The target was an NAD(P)-dependent dehydrogenase of the short-subunit alcohol dehydrogenase family, from Microbacteriaceae.

Target sequence: MPAHLPLHGKTALVTGVSRRRGIGFAVATKLASLGANVVIHHHRPHDLDLPWGGDDLDAVRAGVREHLTEGARFADVAADLSIATAIPEVVQAATALTGRLDILVCNHAKSGDDGSILDMTPERLDAFWDVNTRATLLLTAEFARLRAPRTDEPRRPGDRVAGNGPYPERRGTCSG

Starting minibinder sequence: SIIDDDVTVFEDDDGNKVFVEISVFEDDDTGDIYLIIRAWEGEDEDDEYEDPDSYNLIVIVRND

This is the structural model for those sequences.
């Protein structure tokens, strides 16, 4: 049922989408087909250094647009996620498309899983950390700040601190 | 409840088929949407069910 658009009105950011033959592209196009507004992030730091250079970004953009449903929007943003200050900028750019960001897919964190433990060095671990782990954590933190309840709305779906009856408390706070 | 379940297939530069399955569920109580993303390599869709070297990613979209 293509009229079933469970993600209508939602906005998604998918990172690491630079080629049509990739998991990130498959995710982005699927989200678009489900009704989402889609922002893709890409970074081509090795285009000049590698013979295959990635894919044609115009084709990637067109491929995602092709799957959008009526009224849905698309944007893309280039950023080097190893630069910590780029992370808020990517999230802000994704949010600016529609004024909201509802879905974050960190696809860039899957690259570079190959390799022997025998080839691991402290410097290599630091490089993996900056791009794969730190960037993912920073993106998640920025995303969480956008989704957090406002300070003028205390979220207590279950009050557990002061009941009328005897209520044994074993962990500092409890909530439903 | 399952809202959508579909598989995308593409070939990499070496001619290997890569499959991406995205399943969409809705929590009947909260209205939250769950996306389960699976990816694997093989000759057909059934290879993942037998020997999955793929990974799973779960994304939760809160209904608010």
């Amino acid at each position: 049922m293509p009229a079933h658009l469970p993600l209508h009105g939602k906005t998604a950011l998918v990172t690491g989408v630079s080629r049509r033959r990739g998991i990130g592209f498959a995710v982005a196009t699927k989200l678009a087909s489900l009704g989402a507004n889609v922002v893709i992030h890409h970074h081509r730091p090795h285009d000049l250094d590698l013979p295959w250079g990635g894919d044609d970004l115009d084709a990637v953009r067109a491929g995602v647009r092709e799957h959008l449903t009526e009224g849905a929007r698309f944007a893309d943003v280039a950023a080097d996620l190893s630069i910590a200050t780029a992370i808020p900028e990517v999230v802000q750019a994704a949010t600016a498309l529609t004024g909201r960001l509802d879905i974050l897919v960190c696809n860039h964190a899957k690259s570079g899983d190959d390799g022997s433990i025998l080839d691991m060095t402290p410097e290599r671990l630091d490089a993996f950390w900056d791009v794969n782990t730190r960037a993912t954590l920073l993106l998640t933190a920025e995303f969480a700040r956008l989704r957090a309840p406002r300070t003028d709305e205390p979220r207590r779906p279950g009050d557990r601190v002061a009941g009328n009856g005897p209520y044994p408390e074993r962990r500092g706070t409890c909530s439903g | 409840s399952i809202i959508d379940d579909d598989v995308t297939v593409f070939e990499d530069d070496d001619g290997n088929k890569v499959f991406v399955e995205i399943s969409v569920f809705e929590d009947d109580d909260t209205g939250d949407i769950y996306l389960i993303i699976r990816a694997w390599e093989g000759e057909d869709e059934d290879d993942e069910y037998e020997d999955p070297d793929s990974y799973n990613l779960i994304v939760i979209v809160r209904n608010d």

All structures and binding effects described here were computed, and none was measured.

Trial 1, L35I+I60F, was predicted to strengthen binding greatly and became the baseline. On binder strand 3, L35 had only grazed target L7 and L31, whereas I35 packed against L7 and I103. On strand 4, I60 had lacked a stable contact, while F60 lay against target L104, T140 and F143 and formed a backbone hydrogen bond with L104. The binder shifted, and its I58 backbone paired with target C106. Hydrophobic packing and strand pairing probably both contributed, but neither substitution was tested alone.

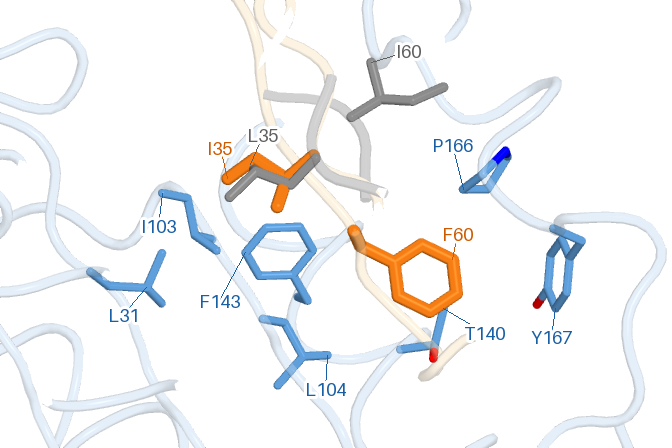
L35I and I60F near target I103, L104 and F143, with the old binder laid onto the new pose, old side chains in gray, new ones in orange and target residues in blue. Only one of the repeated predictions is pictured each time, with dashes for its possible hydrogen bonds; only those that persist from model to model count as bonds in the text.

In trial 2, D12Q+I33L+Y55S lowered predicted affinity. Q12 on strand 1 gained a hydrogen bond to the backbone of target R21, L33 kept the contact with target K10, and loop residue S55 lost a marginal one with target I23. The binder moved, and its D4 and D6 lost their salt bridges to target K30, which may have outweighed the new contacts.

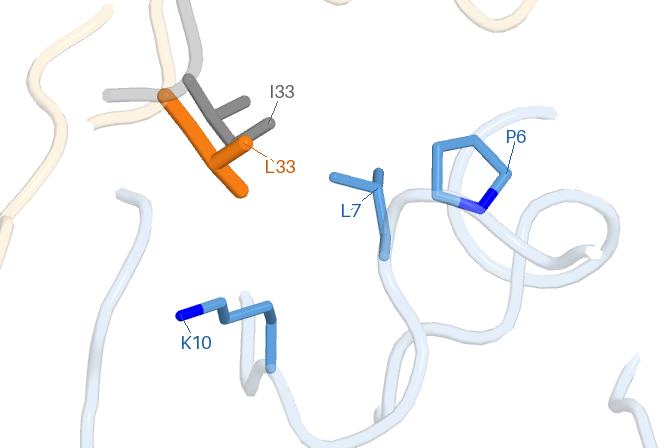
I33L beside target P6, L7 and K10.

Trial 3, D14K+Y49D, left predicted binding essentially unchanged. Neither binder position, one in a loop and one in the helix, engaged the target before or after, which probably explains why the charge changes were tolerated.

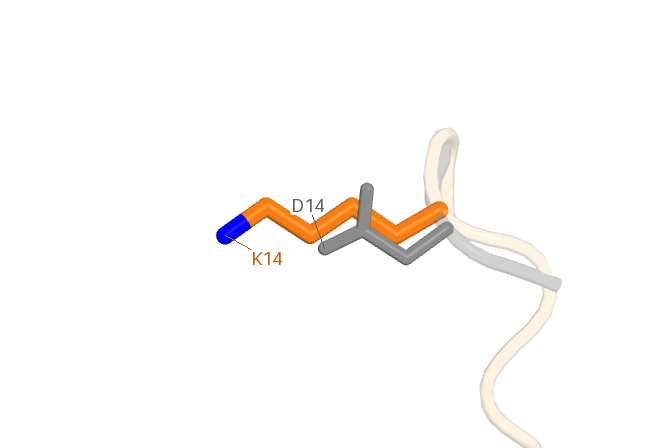
D14K, with no target residue near enough to draw.

With F10L+I22V+V61A in trial 4, the modelled interaction got weaker. L10 and V22, on strands 1 and 2, kept the same target partners, but A61 on strand 4 only skimmed target I103, where valine had packed. The pose changed, and binder D13 lost its salt bridge to target R19. Shrinking three hydrophobic side chains at once plausibly loosened the fit.

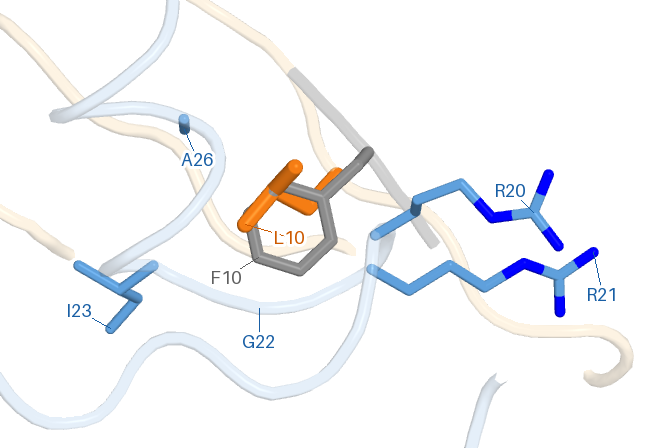
F10L against target R21, G22, I23 and A26.

Trial 5, I37G+A39S, produced neither a predicted gain nor a loss. On strand 3, glycine removed the packing of I37 against target V27 and V105, and serine retained little of the contact between A39 and target I23. The binder shifted, but the contacts did not explain why losing this hydrophobic surface cost so little.

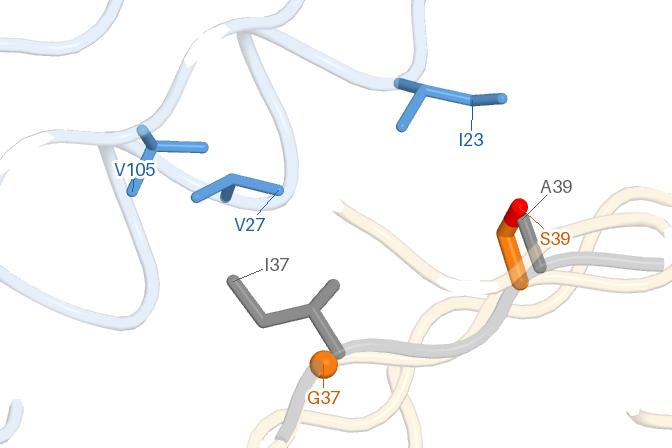
I37G and A39S facing target I23, V27 and V105.

In trial 6, D13E+Y55R left predicted affinity about level. The longer loop residue E13 preserved the salt bridge to target R19 and the contact with W52, and also reached R21, consistent with either acid serving here. R55 made no lasting contact, but Y55 had only brushed target I23.

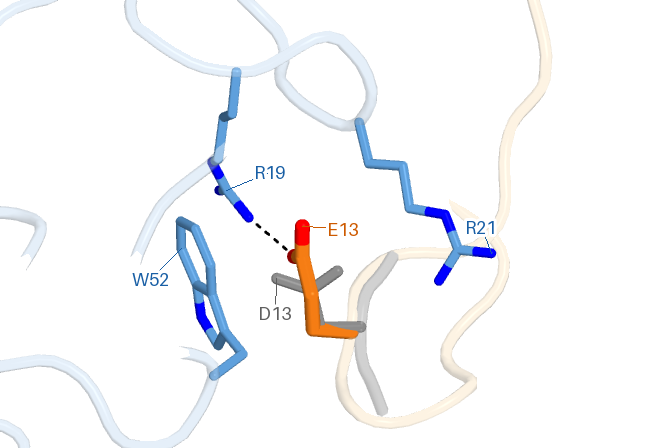
D13E among target R19, R21 and W52.

Trial 7, E48K+N56R+I58P, was predicted to stabilize the complex, and all three substitutions entered the baseline. In the loop before strand 4, P58 kept the backbone hydrogen bond to target C106 and packed against that residue, whereas I58 had leaned on target T136. Binder D13 also gained contact with target R21. Proline may have held the loop in a shape suited to pairing. Positions 48 and 56 had no stable contacts, although an effect of their added positive charge could not be excluded.

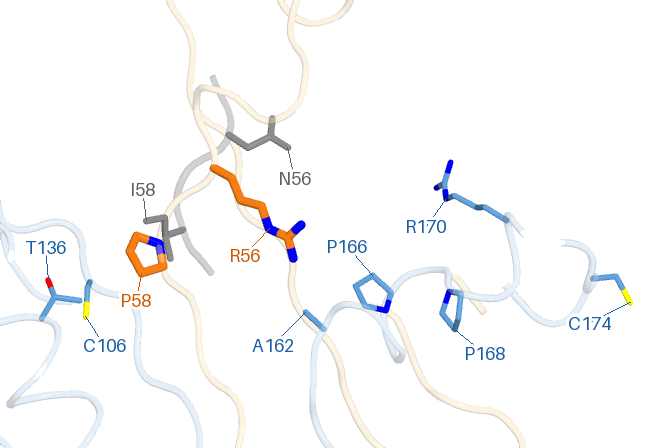
I58P and N56R, with target residues including C106 and T136.

Trial 8, A39V+F60D, made no appreciable difference to the modelled interaction. V39 met target I23 as alanine had. D60 lost the packing against target L104 and T140 but kept the F143 contact and the backbone bond to L104. That bond may have mattered more than the aromatic ring, unless V39 compensated.

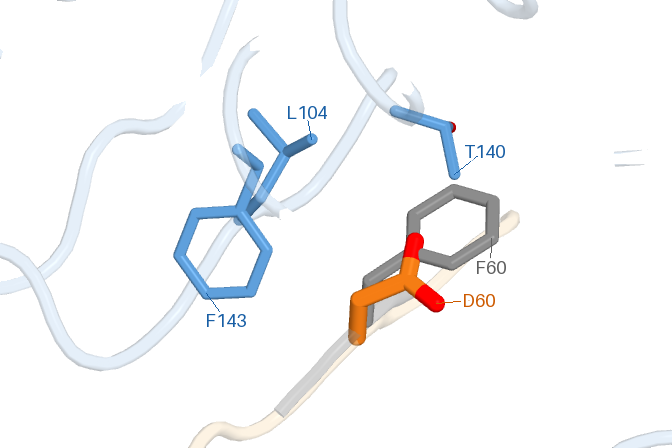
F60D beside target L104, T140 and F143.

D12R+V24F, in trial 9, was predicted to weaken binding. On strand 2, F24 reached target L7, L31 and L34, where valine had made only glancing contacts. However, binder D4 lost its packing against target L34, and binder I35 lost target L7, suggesting that the ring displaced its neighbors. R12 made no stable contact and brought positive charge to a position near target R21, another possible cost.

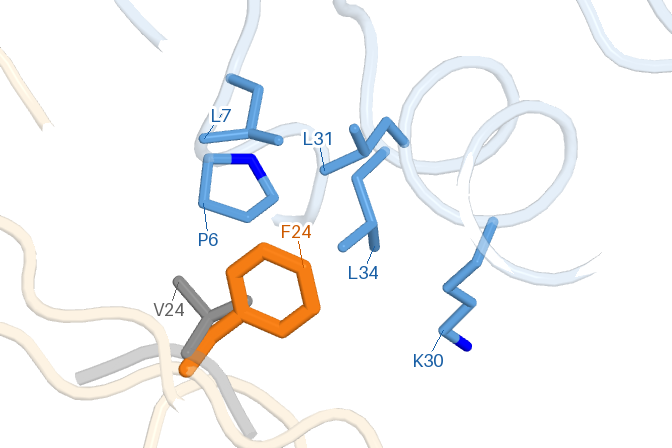
V24F among target P6, L7, K30, L31 and L34.

In trial 10, E11I+I33L+Y34E left predicted binding much as it was. These strand positions stayed peripheral: binder residue 11 grazed target R21, residue 33 remained loosely near target P6 and L7, and residue 34 had no regular partner. This made I33L a less likely cause of the loss in trial 2.

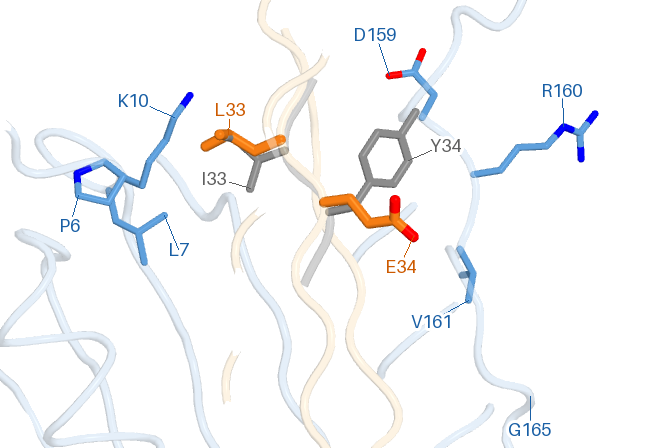
I33L and Y34E, with target residues including P6, L7 and K10.

Trial 11, I35W+P58W+D64Y, gave a large predicted loss. The binder could not be placed reliably, so its new contacts were unknown. In the baseline, I35 had fitted against target L7 and I103, P58 had paired with target C106, and D64 had sat near target D102. The tryptophans may have been too bulky for the two packed sites.

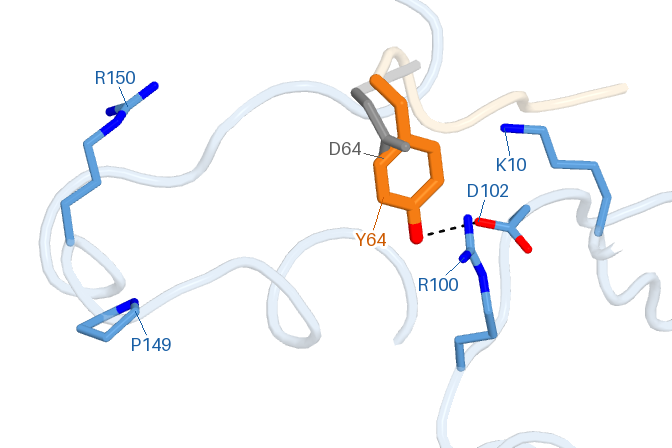
D64Y in an uncertain pose, with target residues including K10, R100 and D102.

With I33M+R62L in trial 12, predicted affinity hardly moved. M33 on strand 3 packed against target L7 and K10, reaching further than isoleucine. Near the C terminus, L62 kept the backbone bond to target D102 but lost arginine's hydrogen bonds to the backbone of target F143 and L146. It also removed a positive charge beside target R147, so these effects may have cancelled.

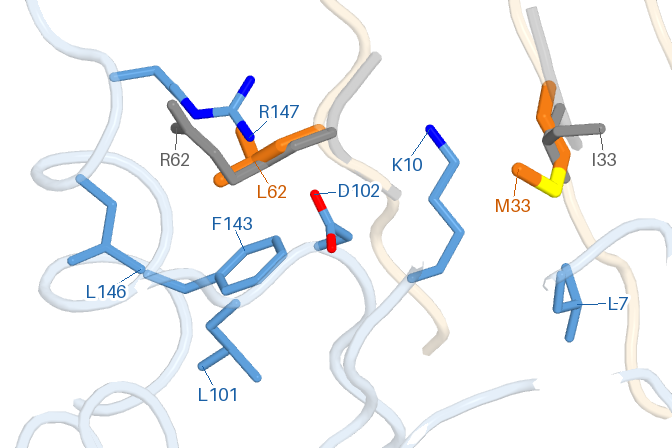
R62L and I33M near target L7, K10, D102, F143, L146 and R147.

Trial 13, D4W+F10E+D64Q, was predicted to destabilize the complex. On strand 1, E10 touched only target A26, giving up the ring's packing across R21, G22 and I23. W4 exchanged a salt bridge to target K30 for packing, while Q64 removed a negative charge near target D102. Loss of F10 was a plausible cause, in line with trial 4, although neither trial isolated it.

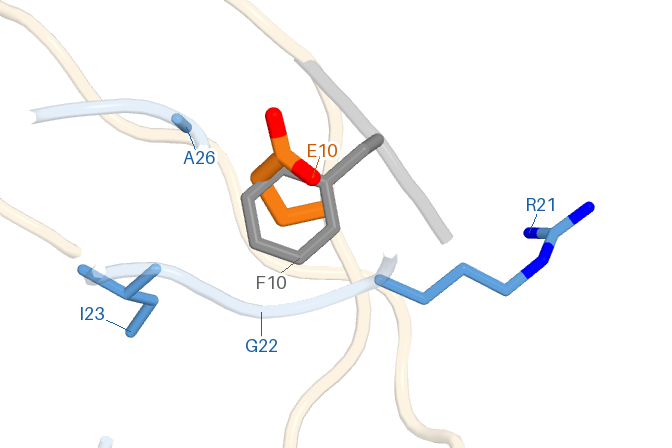
F10E beside target R21, G22, I23 and A26.

In trial 14, Y34M+F60L had no clear effect on predicted binding. L60 reproduced the contacts of F60 with target L104, T140 and F143, including the backbone bond, and binder residue 34 stayed unengaged. An aliphatic side chain appeared sufficient for this largely hydrophobic patch.

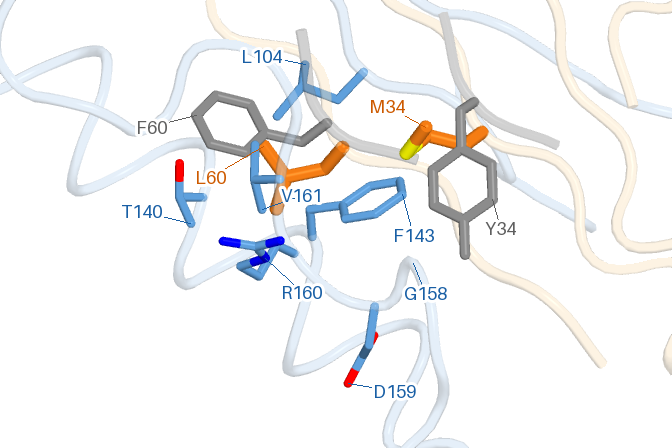
F60L and Y34M, with target residues including L104, T140 and F143.

Trial 15, D4Y+R38D, yielded a predicted gain and became the baseline. On strand 1, Y4 replaced the salt bridge to target K30 with a hydrogen bond and added packing against that lysine while keeping target L34. Tyrosine may suit this site because it can engage both the amine and the hydrocarbon stem of lysine. Position 38 on strand 3 had no stable contact in either form, but its charge reversal could have contributed.

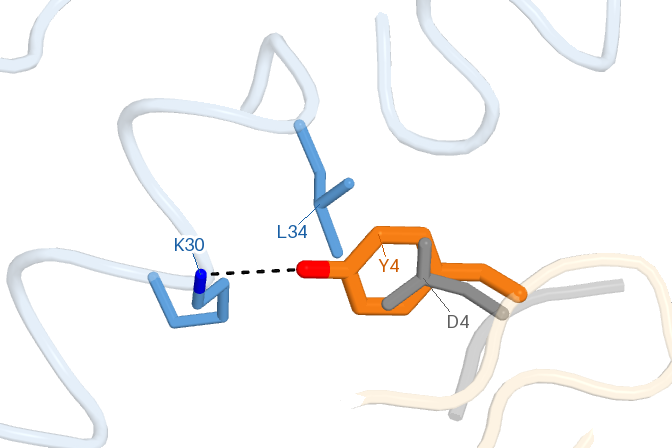
D4Y beside target K30 and L34.

With R56I+L57N in trial 16, the modelled interaction got much weaker. Loop residue L57 had packed against target I23 and N107, whereas N57 only grazed target C106. I56, unlike the arginine before it, settled against target I23, V27 and V105. The binder shifted, its F10 lost target R21 and G22, and its Y4 stopped packing against target K30. Moving the hydrophobic side chain one place along the loop may have pulled the interface out of alignment.

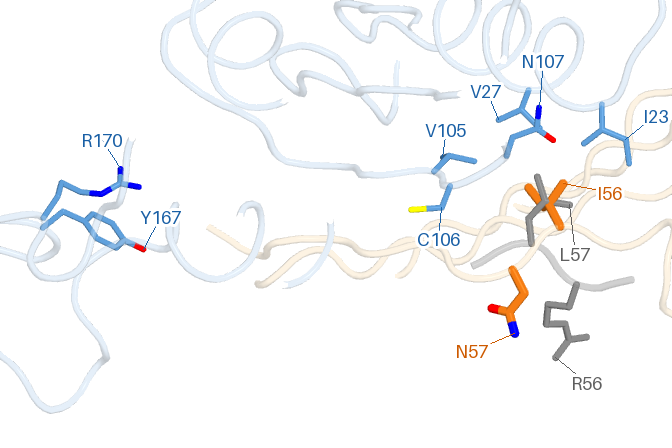
R56I and L57N near target I23, V27, V105, C106 and N107.

The best design was that of trial 15, carrying D4Y+L35I+R38D+E48K+N56R+I58P+I60F, and its predicted affinity was much higher than that of the starting design.

Final sequence: SIIYDDVTVFEDDDGNKVFVEISVFEDDDTGDIYIIIDAWEGEDEDDKYEDPDSYRLPVFVRND

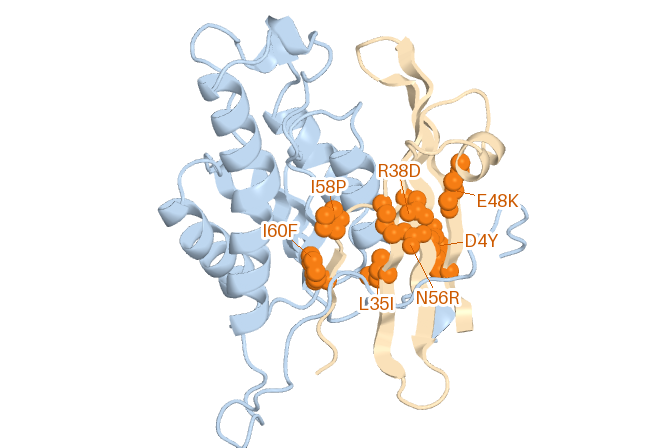
The final complex, with the target in pale blue, the binder in pale orange and side chains that differ from the start as orange spheres.

Overall, the predictions favored a binder that paired its backbone at positions 58, 60 and 62 with target C106, L104 and D102, and covered the neighboring hydrophobic surface. The preferred side chains were isoleucine at 35 against target L7 and I103, leucine at 57 against target I23, proline at 58, and phenylalanine or leucine at 60, where aspartate was also tolerated alongside A39V. Elsewhere, they favored tyrosine at 4 and aspartate at 6 for target K30, phenylalanine at 10 across target R21 to A26, and an acid at 13 for target R19. Binder positions 14, 33, 34, 37, 39 and 49 tolerated change. Because substitutions came in groups, single-residue preferences remained inferences. The predictions argued against combinations that replaced F10 or D12, placed bulky rings at 24, 35 or 58, or moved the loop's hydrophobic residue from 57 to 56.